# Reshaping an antibody interface with a bacterial HesB/YadR/YfhF-family protein

The target is a bacterial protein of the HesB/YadR/YfhF family, or possibly one domain of it: MIITDEAKKILEEAFVSNDCDCLKATLQKSCCGTSLVFYLGKLEDGDEPVSINGISVLMEDDVRKRAESVTITVENGELAIHDDASSGCC

The starting binder is an antibody Fv, made of a heavy (VH) and a light (VL) variable domain: VH: QVQLVQSGAEVKKPGASVKVSCKASGYYFVLFQLHWVRQAPGQGLEWMGRIDIMNRVTKYAPRLQDRVTMTRDTSTSTVYMELSSLRSEDTAVYYCARMQDEISLDYWGQGTTVTVSS VL: DVVMTQSPLSLPVTLGQPASISCKSSQSLLDDKGKSLLHWFQQRPGQSPRRLIYKVSNKASGVPDRFSGSGSGTDFTLKISRVEAEDVGVYYCMQEGPEPDTFGQGTRLEIK

Backbone model:
């Protein structure tokens, strides 16, 4: 998983604005199988986040494997996900 | 300040489609899910589905999945909900609401009345 | 689907008296961390719903201290310690555990 420097800046601003301190990632079923979904969240005692470009990201081990191909970047001033494992079947 | 502003009221005939918009402002649009909830006259709330804005992943209530489509336009910070093959029982107020993880639907739109009548 | 059952469906209350609303889920809402994604909403007449309580017992910003939530597993309760005129409306519980998200039928609170 890669978070670009531009995406990091937006995420840090969003953390302050929403009283959050981490990015959460989950797997969701879609028409093409499973897709990654990201949320702002707040770390609690016992959470084990990983640090990616200084951003705390909370996800389970199976989500981590799926997220290896993901890049979080900025396109046209907005956060965007590029996911090489993403299917075009839908 | 977070704000969700919905499109105006609609009157439709059975069999038609309706597309309701929800324009978001005051926050980073792509970092949140938007959910759609409807309320028929005198009835309770019914969850219709959600869209994850960043990656366009959708999940729909099974009862509606064949008729509902949710899309978004990040350049205008707007989510759309389209319901096709309208029936009289689809007459309701339609709300969009922002989901923040573990804090629930924290901001709601003003609602859009859709009336389906012959 | 998880069925959320509220009782009572109609709740007339005298001003200044306590009110209590029950919400029961058809399956446990307890997650792996011992938490339940059970939320409460208030809908005043003619208004959009607003968040009151999230995760069983956490009051949302701007919610008066007279509101409290409790419960675990399948049984949850919203309490209003002293009902005020502004509390008139319909109260809904919602679960955010298994999809689809589901609401209770609503409890209409009225002043007698």
């Amino acid at each position: 998983m890669i978070i670009t420097d531009e995406a990091k800046k937006i995420l840090e601003e969003a953390f302050v604005s929403n009283d959050c301190d981490c990015l959460k990632a989950t797997l969701q079923k879609s028409c093409c199988g499973t897709s990654l979904v990201f949320y702002l969240g707040k770390l609690e005692d016992g959470d084990e986040p990983v640090s990616i470009n200084g951003i705390s990201v909370l996800m389970e081990d199976d989500v981590r494997k799926r997220a290896e191909s993901v890049t979080i970047t900025v396109e046209n001033g907005e956060l965007a996900i590029h996911d090489d494992a993403s299917s075009g079947c839908c | 300040q977070v704000q969700l502003v919905q499109s105006g009221a609609e009157v439709k005939k059975p069999g038609a489609s309706v597309k309701v918009s929800c324009k978001a402002s005051g926050y980073y649009f792509v970092l949140f899910q938007l959910h759609w909830v409807r309320q028929a006259p005198g009835q309770g709330l019914e969850w219709m589905g959600r869209i994850d804005i960043m990656n366009r992943v959708t999940k729909y209530a099974p009862r509606l999945q064949d008729r509902v489509t949710m899309t978004r336009d990040t350049s205008t910070s707007t989510v759309y909900m389209e319901l096709s093959s309208l029936r009289s029982e689809d007459t309701a107020v339609y709300y969009c609401a922002r989901m923040q993880d573990e804090i629930s639907l924290d901001y709601w739109g003003q609602g859009t009345t859709v009336t389906v009548s012959s | 689907d998880v069925v959320m059952t509220q009782s009572p469906l109609s709740l007339p209350v005298t001003l200044g008296q306590p009110a209590s609303i029950s919400c029961k889920s058809s399956q446990s809402l307890l997650d792996d961390k011992g938490k339940s994604l059970l939320h409460w909403f208030q809908q005043r007449p003619g208004q959009s719903p607003r968040r009151l309580i999230y995760k069983v017992s956490n009051k949302a910003s701007g919610v008066p201290d007279r509101f409290s939530g409790s419960g675990s597993g399948t049984d949850f309760t919203l309490k209003i310690s002293r009902v005020e005129a502004e509390d008139v409306g319909v109260y809904y519980c919602m679960q955010e555990g298994p999809e689809p998200d589901t609401f209770g039928q609503g409890t209409r609170l009225e002043i007698k």

The site spans strands of the target and a neighbouring helix. It offers hydrophobic and aromatic side chains, including Ile10, Val37, Phe38, Tyr39, Leu40, Leu79 and Ile81, along with the charged Glu13, Lys24, Glu44, Asp47 and Glu78. Among the antibody's binding loops, or CDRs, H1 lies against the helix and the two leucines, H2 follows the strand around target Val37, and H3 meets target Lys24 and Tyr39. Lysines of VL face target Glu44 and Asp47.

Residues are numbered sequentially along each chain. All structures and binding effects described here are computational predictions, and none comes from an experiment. Each step alters the parent sequence, meaning the best design up to that point.

## The heavy-chain loops on the target's strands

Step 1 is VH Asp52Asn + Asn55Leu. In the starting design, VH Asp52 rests against target Val37, and VH Asn55 forms a hydrogen bond with the backbone of target Leu36. Predicted affinity falls, and the parent sequence stays. The variant cannot be placed reliably on the target, so its contacts are unknown. A leucine side chain cannot form hydrogen bonds, which may account for the loss, but the two changes cannot be judged separately.

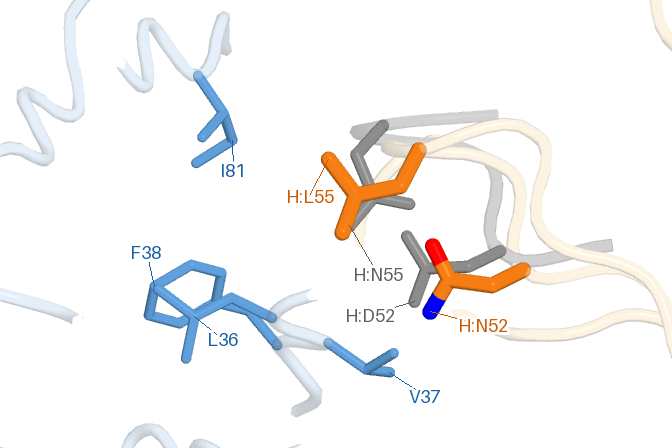
VH Asp52Asn + Asn55Leu near target Leu36, Val37, Phe38 and Ile81, with old side chains in gray, new ones in orange and target residues in blue. Dashes in these pictures mark polar contacts in a single prediction; some don't hold up in repeat predictions, and the text doesn't count them.

Step 2, VH Asp101Pro, replaces an aspartate that forms a salt bridge with target Lys24 and lies against target Tyr39. The variant is expected to be a much stronger binder and becomes the parent sequence. Proline keeps the tyrosine contact, while neighbouring VH Glu102 gains a hydrogen bond to that tyrosine and no longer sits near the like charge of target Glu44. Proline restricts the backbone, so it may hold the loop in a shape that suits VH Glu102. This apparently outweighs losing the aspartate's salt bridge, the contact of VH Val57 with target Val37, and the bond from VH Gln100 to the backbone of target Asn18.

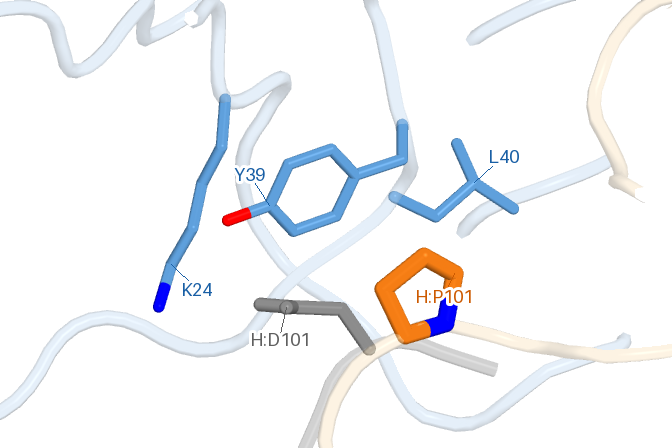
VH Asp101Pro beside target Lys24, Tyr39 and Leu40.

Step 3 makes the change VH Leu31Ser, where the leucine nestles against target Leu40 and Leu79. The result is a large predicted loss, and leucine is retained. No dependable bound arrangement emerges for the variant. Serine is probably too small and polar to cover this hydrophobic patch.

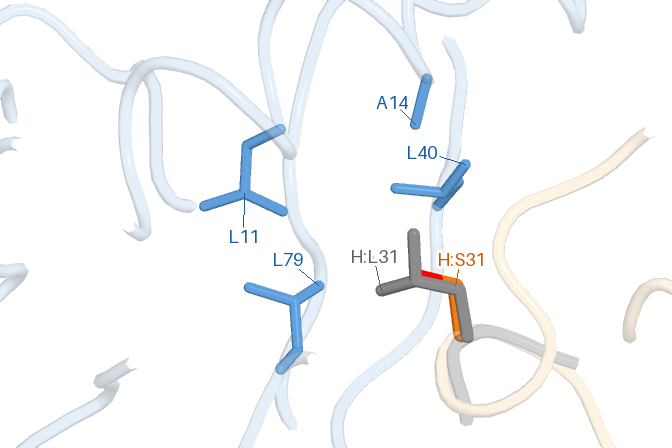
VH Leu31Ser among target Leu11, Ala14, Leu40 and Leu79.

In step 4, VH Glu102Asp shortens the side chain that pairs with target Lys24 and hydrogen-bonds to target Tyr39. This is expected to reduce affinity and is not kept. Aspartate preserves the salt bridge but loses the hydrogen bond, and a new contact between VH Tyr28 and target Ala14 does not compensate. Glutamate's extra methylene group seems necessary to reach both partners.

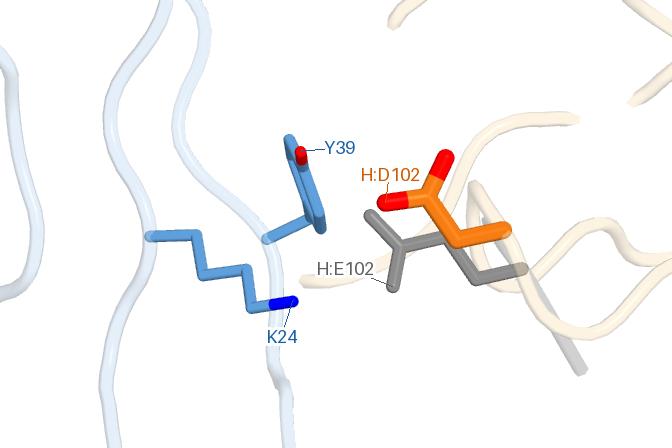
VH Glu102Asp with target Lys24 and Tyr39.

## CDR-H1, the helix and the strand around target Leu79

Step 5 is VH Tyr28Met. The tyrosine leans on target Ile10 and hydrogen-bonds to target Glu13. By the model, the variant is less likely to bind, so tyrosine stays. Methionine still meets target Ile10 but has no hydroxyl to offer the glutamate, a plausible reason for the result. VH Asp52 also loses contact with target Val37.

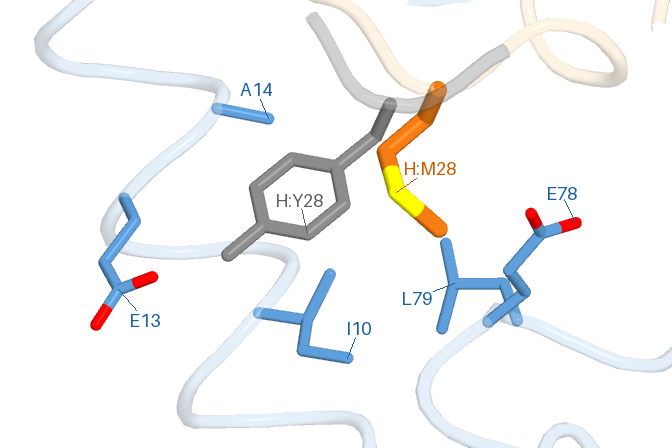
VH Tyr28Met near target Ile10, Glu13, Ala14, Glu78 and Leu79.

Step 6 combines VH Val30Asp + Arg56Ala. The valine sits against target Leu79, whereas the arginine has no lasting contact with the target. The pair brings a predicted loss and is set aside. VH Asp30 gives up the hydrophobic contact and puts a negative charge near target Glu78, while VH Ala56 stays out of contact. Repulsion is a likely cause, although removing the arginine may contribute.

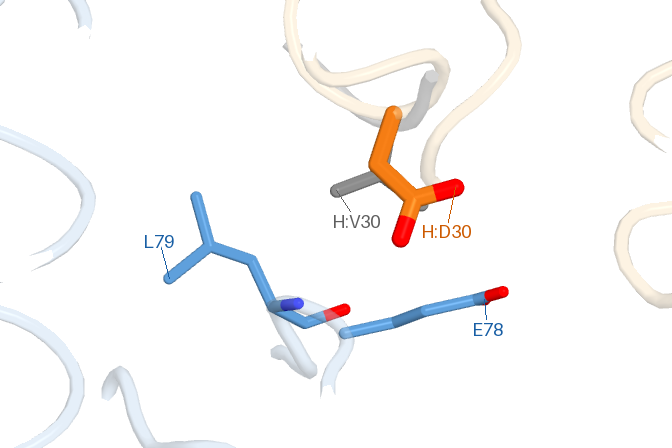
VH Val30Asp beside target Glu78 and Leu79.

Step 7, VH Val30Pro + Met54Phe, replaces the same valine on target Leu79 and a methionine that touches target Phe38 and Ile81. Predicted affinity falls sharply, and neither change is kept. The phenylalanine spreads across target Phe38, Leu79, Ala80 and Ile81, but the proline only grazes target Glu78. VH Tyr28 trades its bond to target Glu13 for contact with target Leu79 and a bond to that residue's backbone. VH Lys59 now meets target Lys29, and VL Lys33 loses its salt bridge to target Asp47. Such scattered differences suggest a less favorable seating of the antibody, which either change could cause.

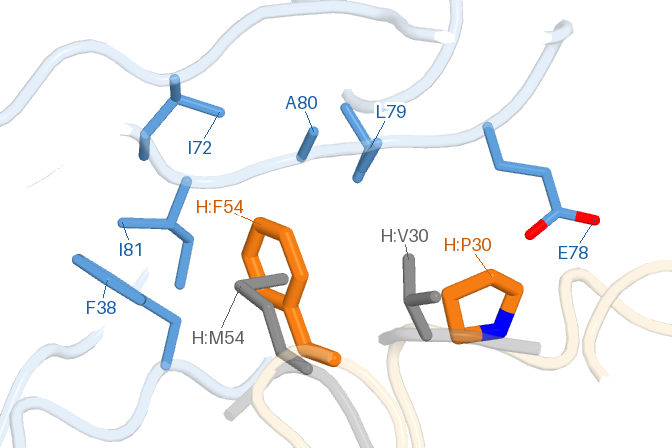
VH Val30Pro + Met54Phe with target Phe38, Ile72, Glu78, Leu79, Ala80 and Ile81.

## The light chain and CDR-H3 around target Glu44 and Tyr39

Step 8 is VL Lys35His + Glu99Asp. In the parent sequence, VL Lys35 only brushes target Glu44, and VL Glu99 has no persistent target partner. Together the changes are expected to enhance affinity, and both are carried forward. VL His35 hydrogen-bonds to target Glu44, while VL Asp99 remains unengaged. The less flexible histidine may present a steadier donor than lysine, though its share of the predicted gain is not isolated.

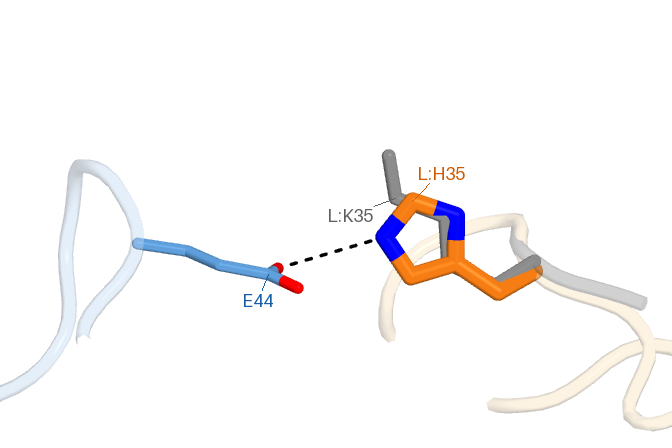
VL Lys35His facing target Glu44.

Step 9 applies VH Glu102Asp to the new parent sequence, in which the glutamate still engages target Lys24 and Tyr39. This time the predicted loss is large, and glutamate stays. Again the salt bridge survives and the hydrogen bond disappears, supporting the inference that reach matters as well as charge. The contacts do not explain why the penalty is greater here.

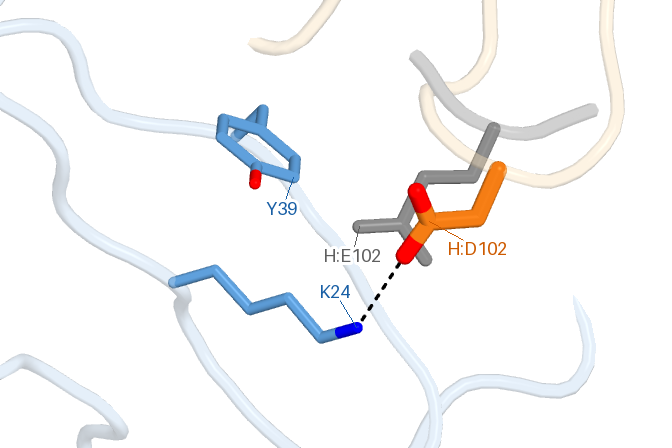
VH Glu102Asp next to target Lys24 and Tyr39.

Step 10, VL Lys55Arg, exchanges a lysine that makes only glancing contact with target Glu44. Predicted affinity is essentially unchanged, and the parent sequence stands. Arginine touches the glutamate just as lightly, so its broader charged group appears to add nothing.

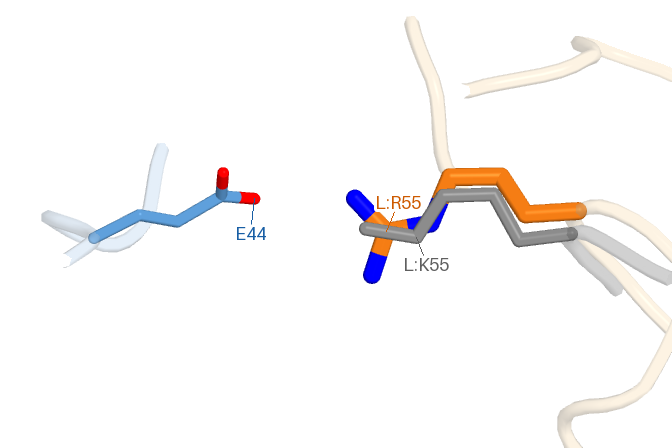
VL Lys55Arg near target Glu44.

Step 11 introduces VH Pro101Met + Glu102Met. The proline rests on target Tyr39, and the glutamate bonds to both that tyrosine and target Lys24. The variant is expected to be a weaker binder and is dropped. Both methionines lie against the tyrosine, and VH Met101 also reaches target Val37, but the salt bridge and hydrogen bond are gone. Added hydrophobic contact seems a poor exchange for these bonds, for proline's rigidity, or for both.

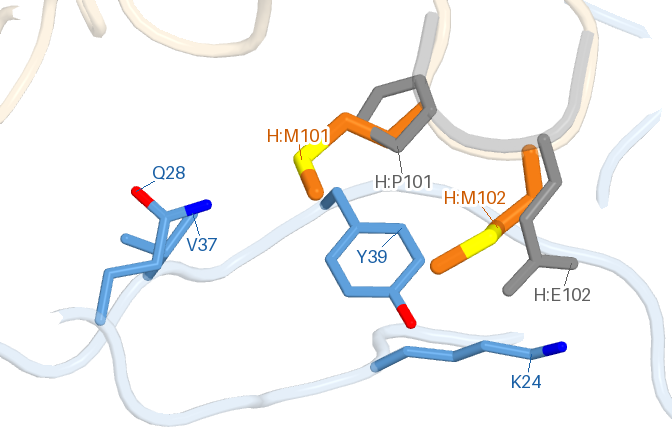
VH Pro101Met + Glu102Met with target Lys24, Gln28, Val37 and Tyr39.

## Across the heavy-chain face

Step 12 is VH Tyr28Leu + Asp52His. The tyrosine contacts target Ile10 and Glu13, hydrogen-bonding to the latter, and the aspartate adjoins target Val37. By the model, this variant is far less likely to bind, and it is not adopted. VH Leu28 retains only target Ile10. VH His52 keeps the valine contact and bonds to the backbone of target Phe38, and VH Val57 meets target Gln28, but VH Glu102 loses its bond to target Tyr39. The lost hydrogen bonds may matter more than the new contacts, though neither change can be singled out.

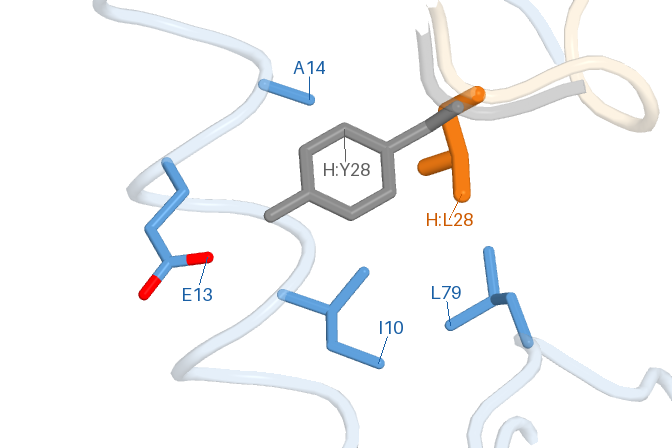
VH Tyr28Leu near target Ile10, Glu13, Ala14 and Leu79.

Step 13 returns to VH Tyr28Met, removing the ring that lies across target Ile10 and Glu13. Predicted affinity falls, as in step 5, and tyrosine is retained. Methionine touches target Ile10 and Ala14 but leaves the glutamate unbonded, and VL His35 loses its bond to target Glu44. Hydrophobic contact alone again looks insufficient at this position.

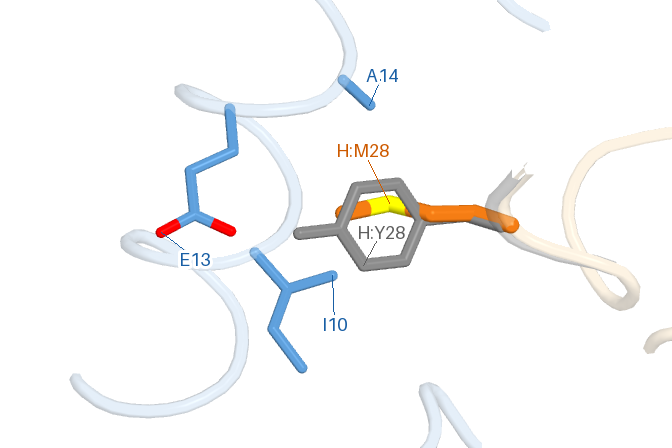
VH Tyr28Met beside target Ile10, Glu13 and Ala14.

In step 14, VH Pro101Glu puts an acidic residue where proline meets target Tyr39. The change is expected to reduce affinity, so proline stays. Glutamate keeps the tyrosine contact but forms no salt bridge with target Lys24. VH Gln100 regains its bond to the backbone of target Asn18, while VL His35 loses its bond to target Glu44. Since every residue tried at VH 101 touches the tyrosine, proline's advantage probably lies in loop shape.

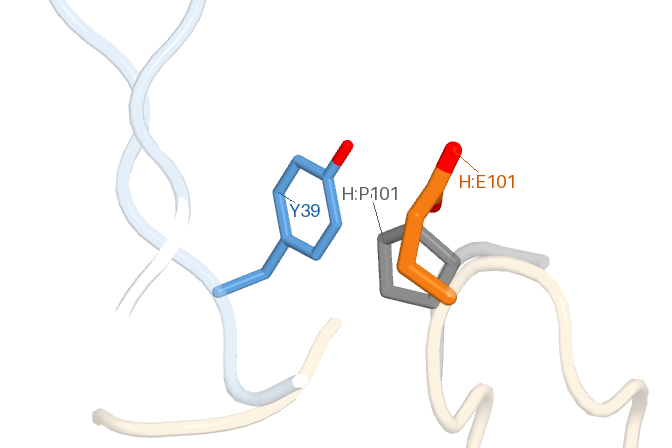
VH Pro101Glu against target Tyr39.

Step 15, VH Tyr28Arg + Phe32Asn, replaces two aromatic residues, the tyrosine on target Ile10 and Glu13 and the phenylalanine on target Asn18 and Leu40. The variant is expected to be a much weaker binder and is discarded. VH Arg28 keeps the isoleucine contact, forms salt bridges with target Glu13 and Glu78, and bonds to the backbone of target Gly77. VH Asn32, however, finds no stable partner, VH Met54 leaves target Phe38, and VL His35 no longer bonds to target Glu44. Losing the phenylalanine's hydrophobic cover may outweigh the new charge pairs, but arginine's own effect is unknown.

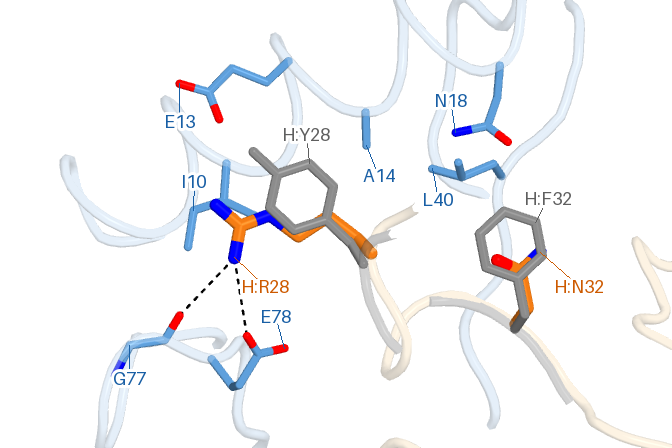
VH Tyr28Arg + Phe32Asn with target Ile10, Glu13, Ala14, Asn18, Leu40, Gly77 and Glu78.

Step 16 is VH Gln33Lys, at a glutamine that only skims target Val37 in the parent sequence. A predicted loss follows, and glutamine stays. Lysine makes faint contact with target Gln28 and Val37. Meanwhile VH Tyr28 lies less closely against target Glu13, and the bond between VL His35 and target Glu44 disappears. A positive charge without an acidic partner may unsettle the surrounding interface.

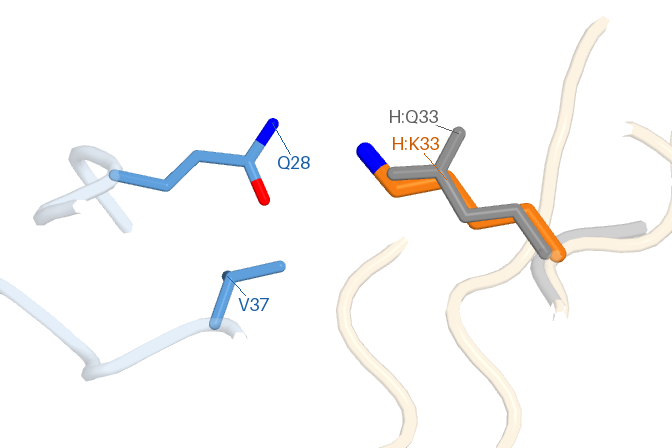
VH Gln33Lys near target Gln28 and Val37.

Step 17, VH Val30Thr, swaps a methyl group for a hydroxyl on the residue that sits against target Leu79. Predicted affinity rises, and the change is kept. Threonine fits against target Glu78, hydrogen-bonds to it through both side chain and backbone, and also bonds to the backbone of target Leu79. The backbone of VH Phe29 gains a bond to the same glutamate. Threonine probably suits this spot because it retains valine's branched shape and adds an uncharged donor, which neither aspartate nor proline provides.

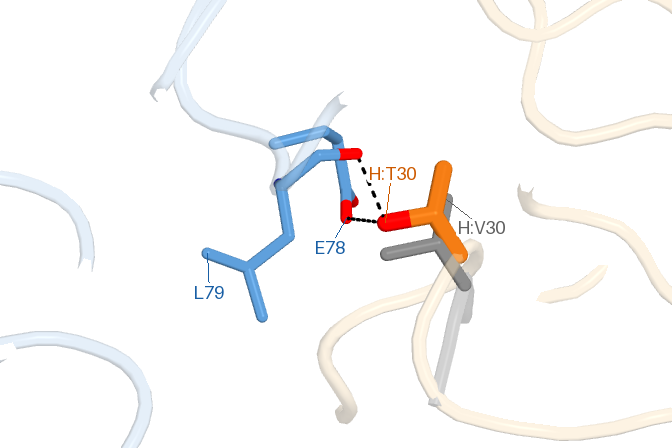
VH Val30Thr beside target Glu78 and Leu79.

## The interface as a whole

The best design carries VH Val30Thr + Asp101Pro and VL Lys35His + Glu99Asp. It is expected to be a much stronger binder than the starting antibody, and its interface is modelled with confidence.

Its sequence is: VH: QVQLVQSGAEVKKPGASVKVSCKASGYYFTLFQLHWVRQAPGQGLEWMGRIDIMNRVTKYAPRLQDRVTMTRDTSTSTVYMELSSLRSEDTAVYYCARMQPEISLDYWGQGTTVTVSS VL: DVVMTQSPLSLPVTLGQPASISCKSSQSLLDDKGHSLLHWFQQRPGQSPRRLIYKVSNKASGVPDRFSGSGSGTDFTLKISRVEAEDVGVYYCMQEGPDPDTFGQGTRLEIK

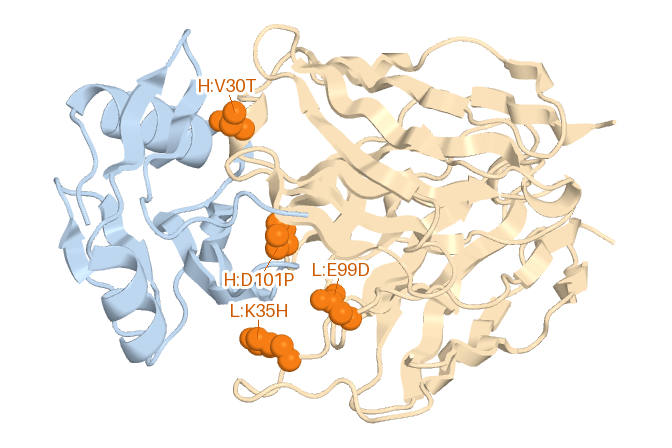
The whole final complex, with the target in pale blue, the binder in pale orange and side chains that differ from the start as orange spheres.

The predictions favor a binder that covers this target's hydrophobic surface and places hydrogen bonds around it. In CDR-H1, that means tyrosine at VH 28 for target Ile10 and Glu13, threonine at VH 30 for target Glu78, and leucine at VH 31 for target Leu79. In CDR-H3, they favor a rigid proline at VH 101, followed by a glutamate long enough to reach both target Lys24 and Tyr39. Evidence from paired changes, which is less certain, supports VH Phe32 on target Leu40, VH Asp52, Met54 and Asn55 along the strands, and VL His35 as a partner for target Glu44.

The predictions disfavor a negative charge beside target Glu78, lysine at VH 33, small polar residues over the target's leucines, and replacements that sacrifice the hydrogen bonds of VH Tyr28 or Glu102. Extra contacts alone are a poor guide, since several variants acquire them while disturbing others, and their predicted affinity falls.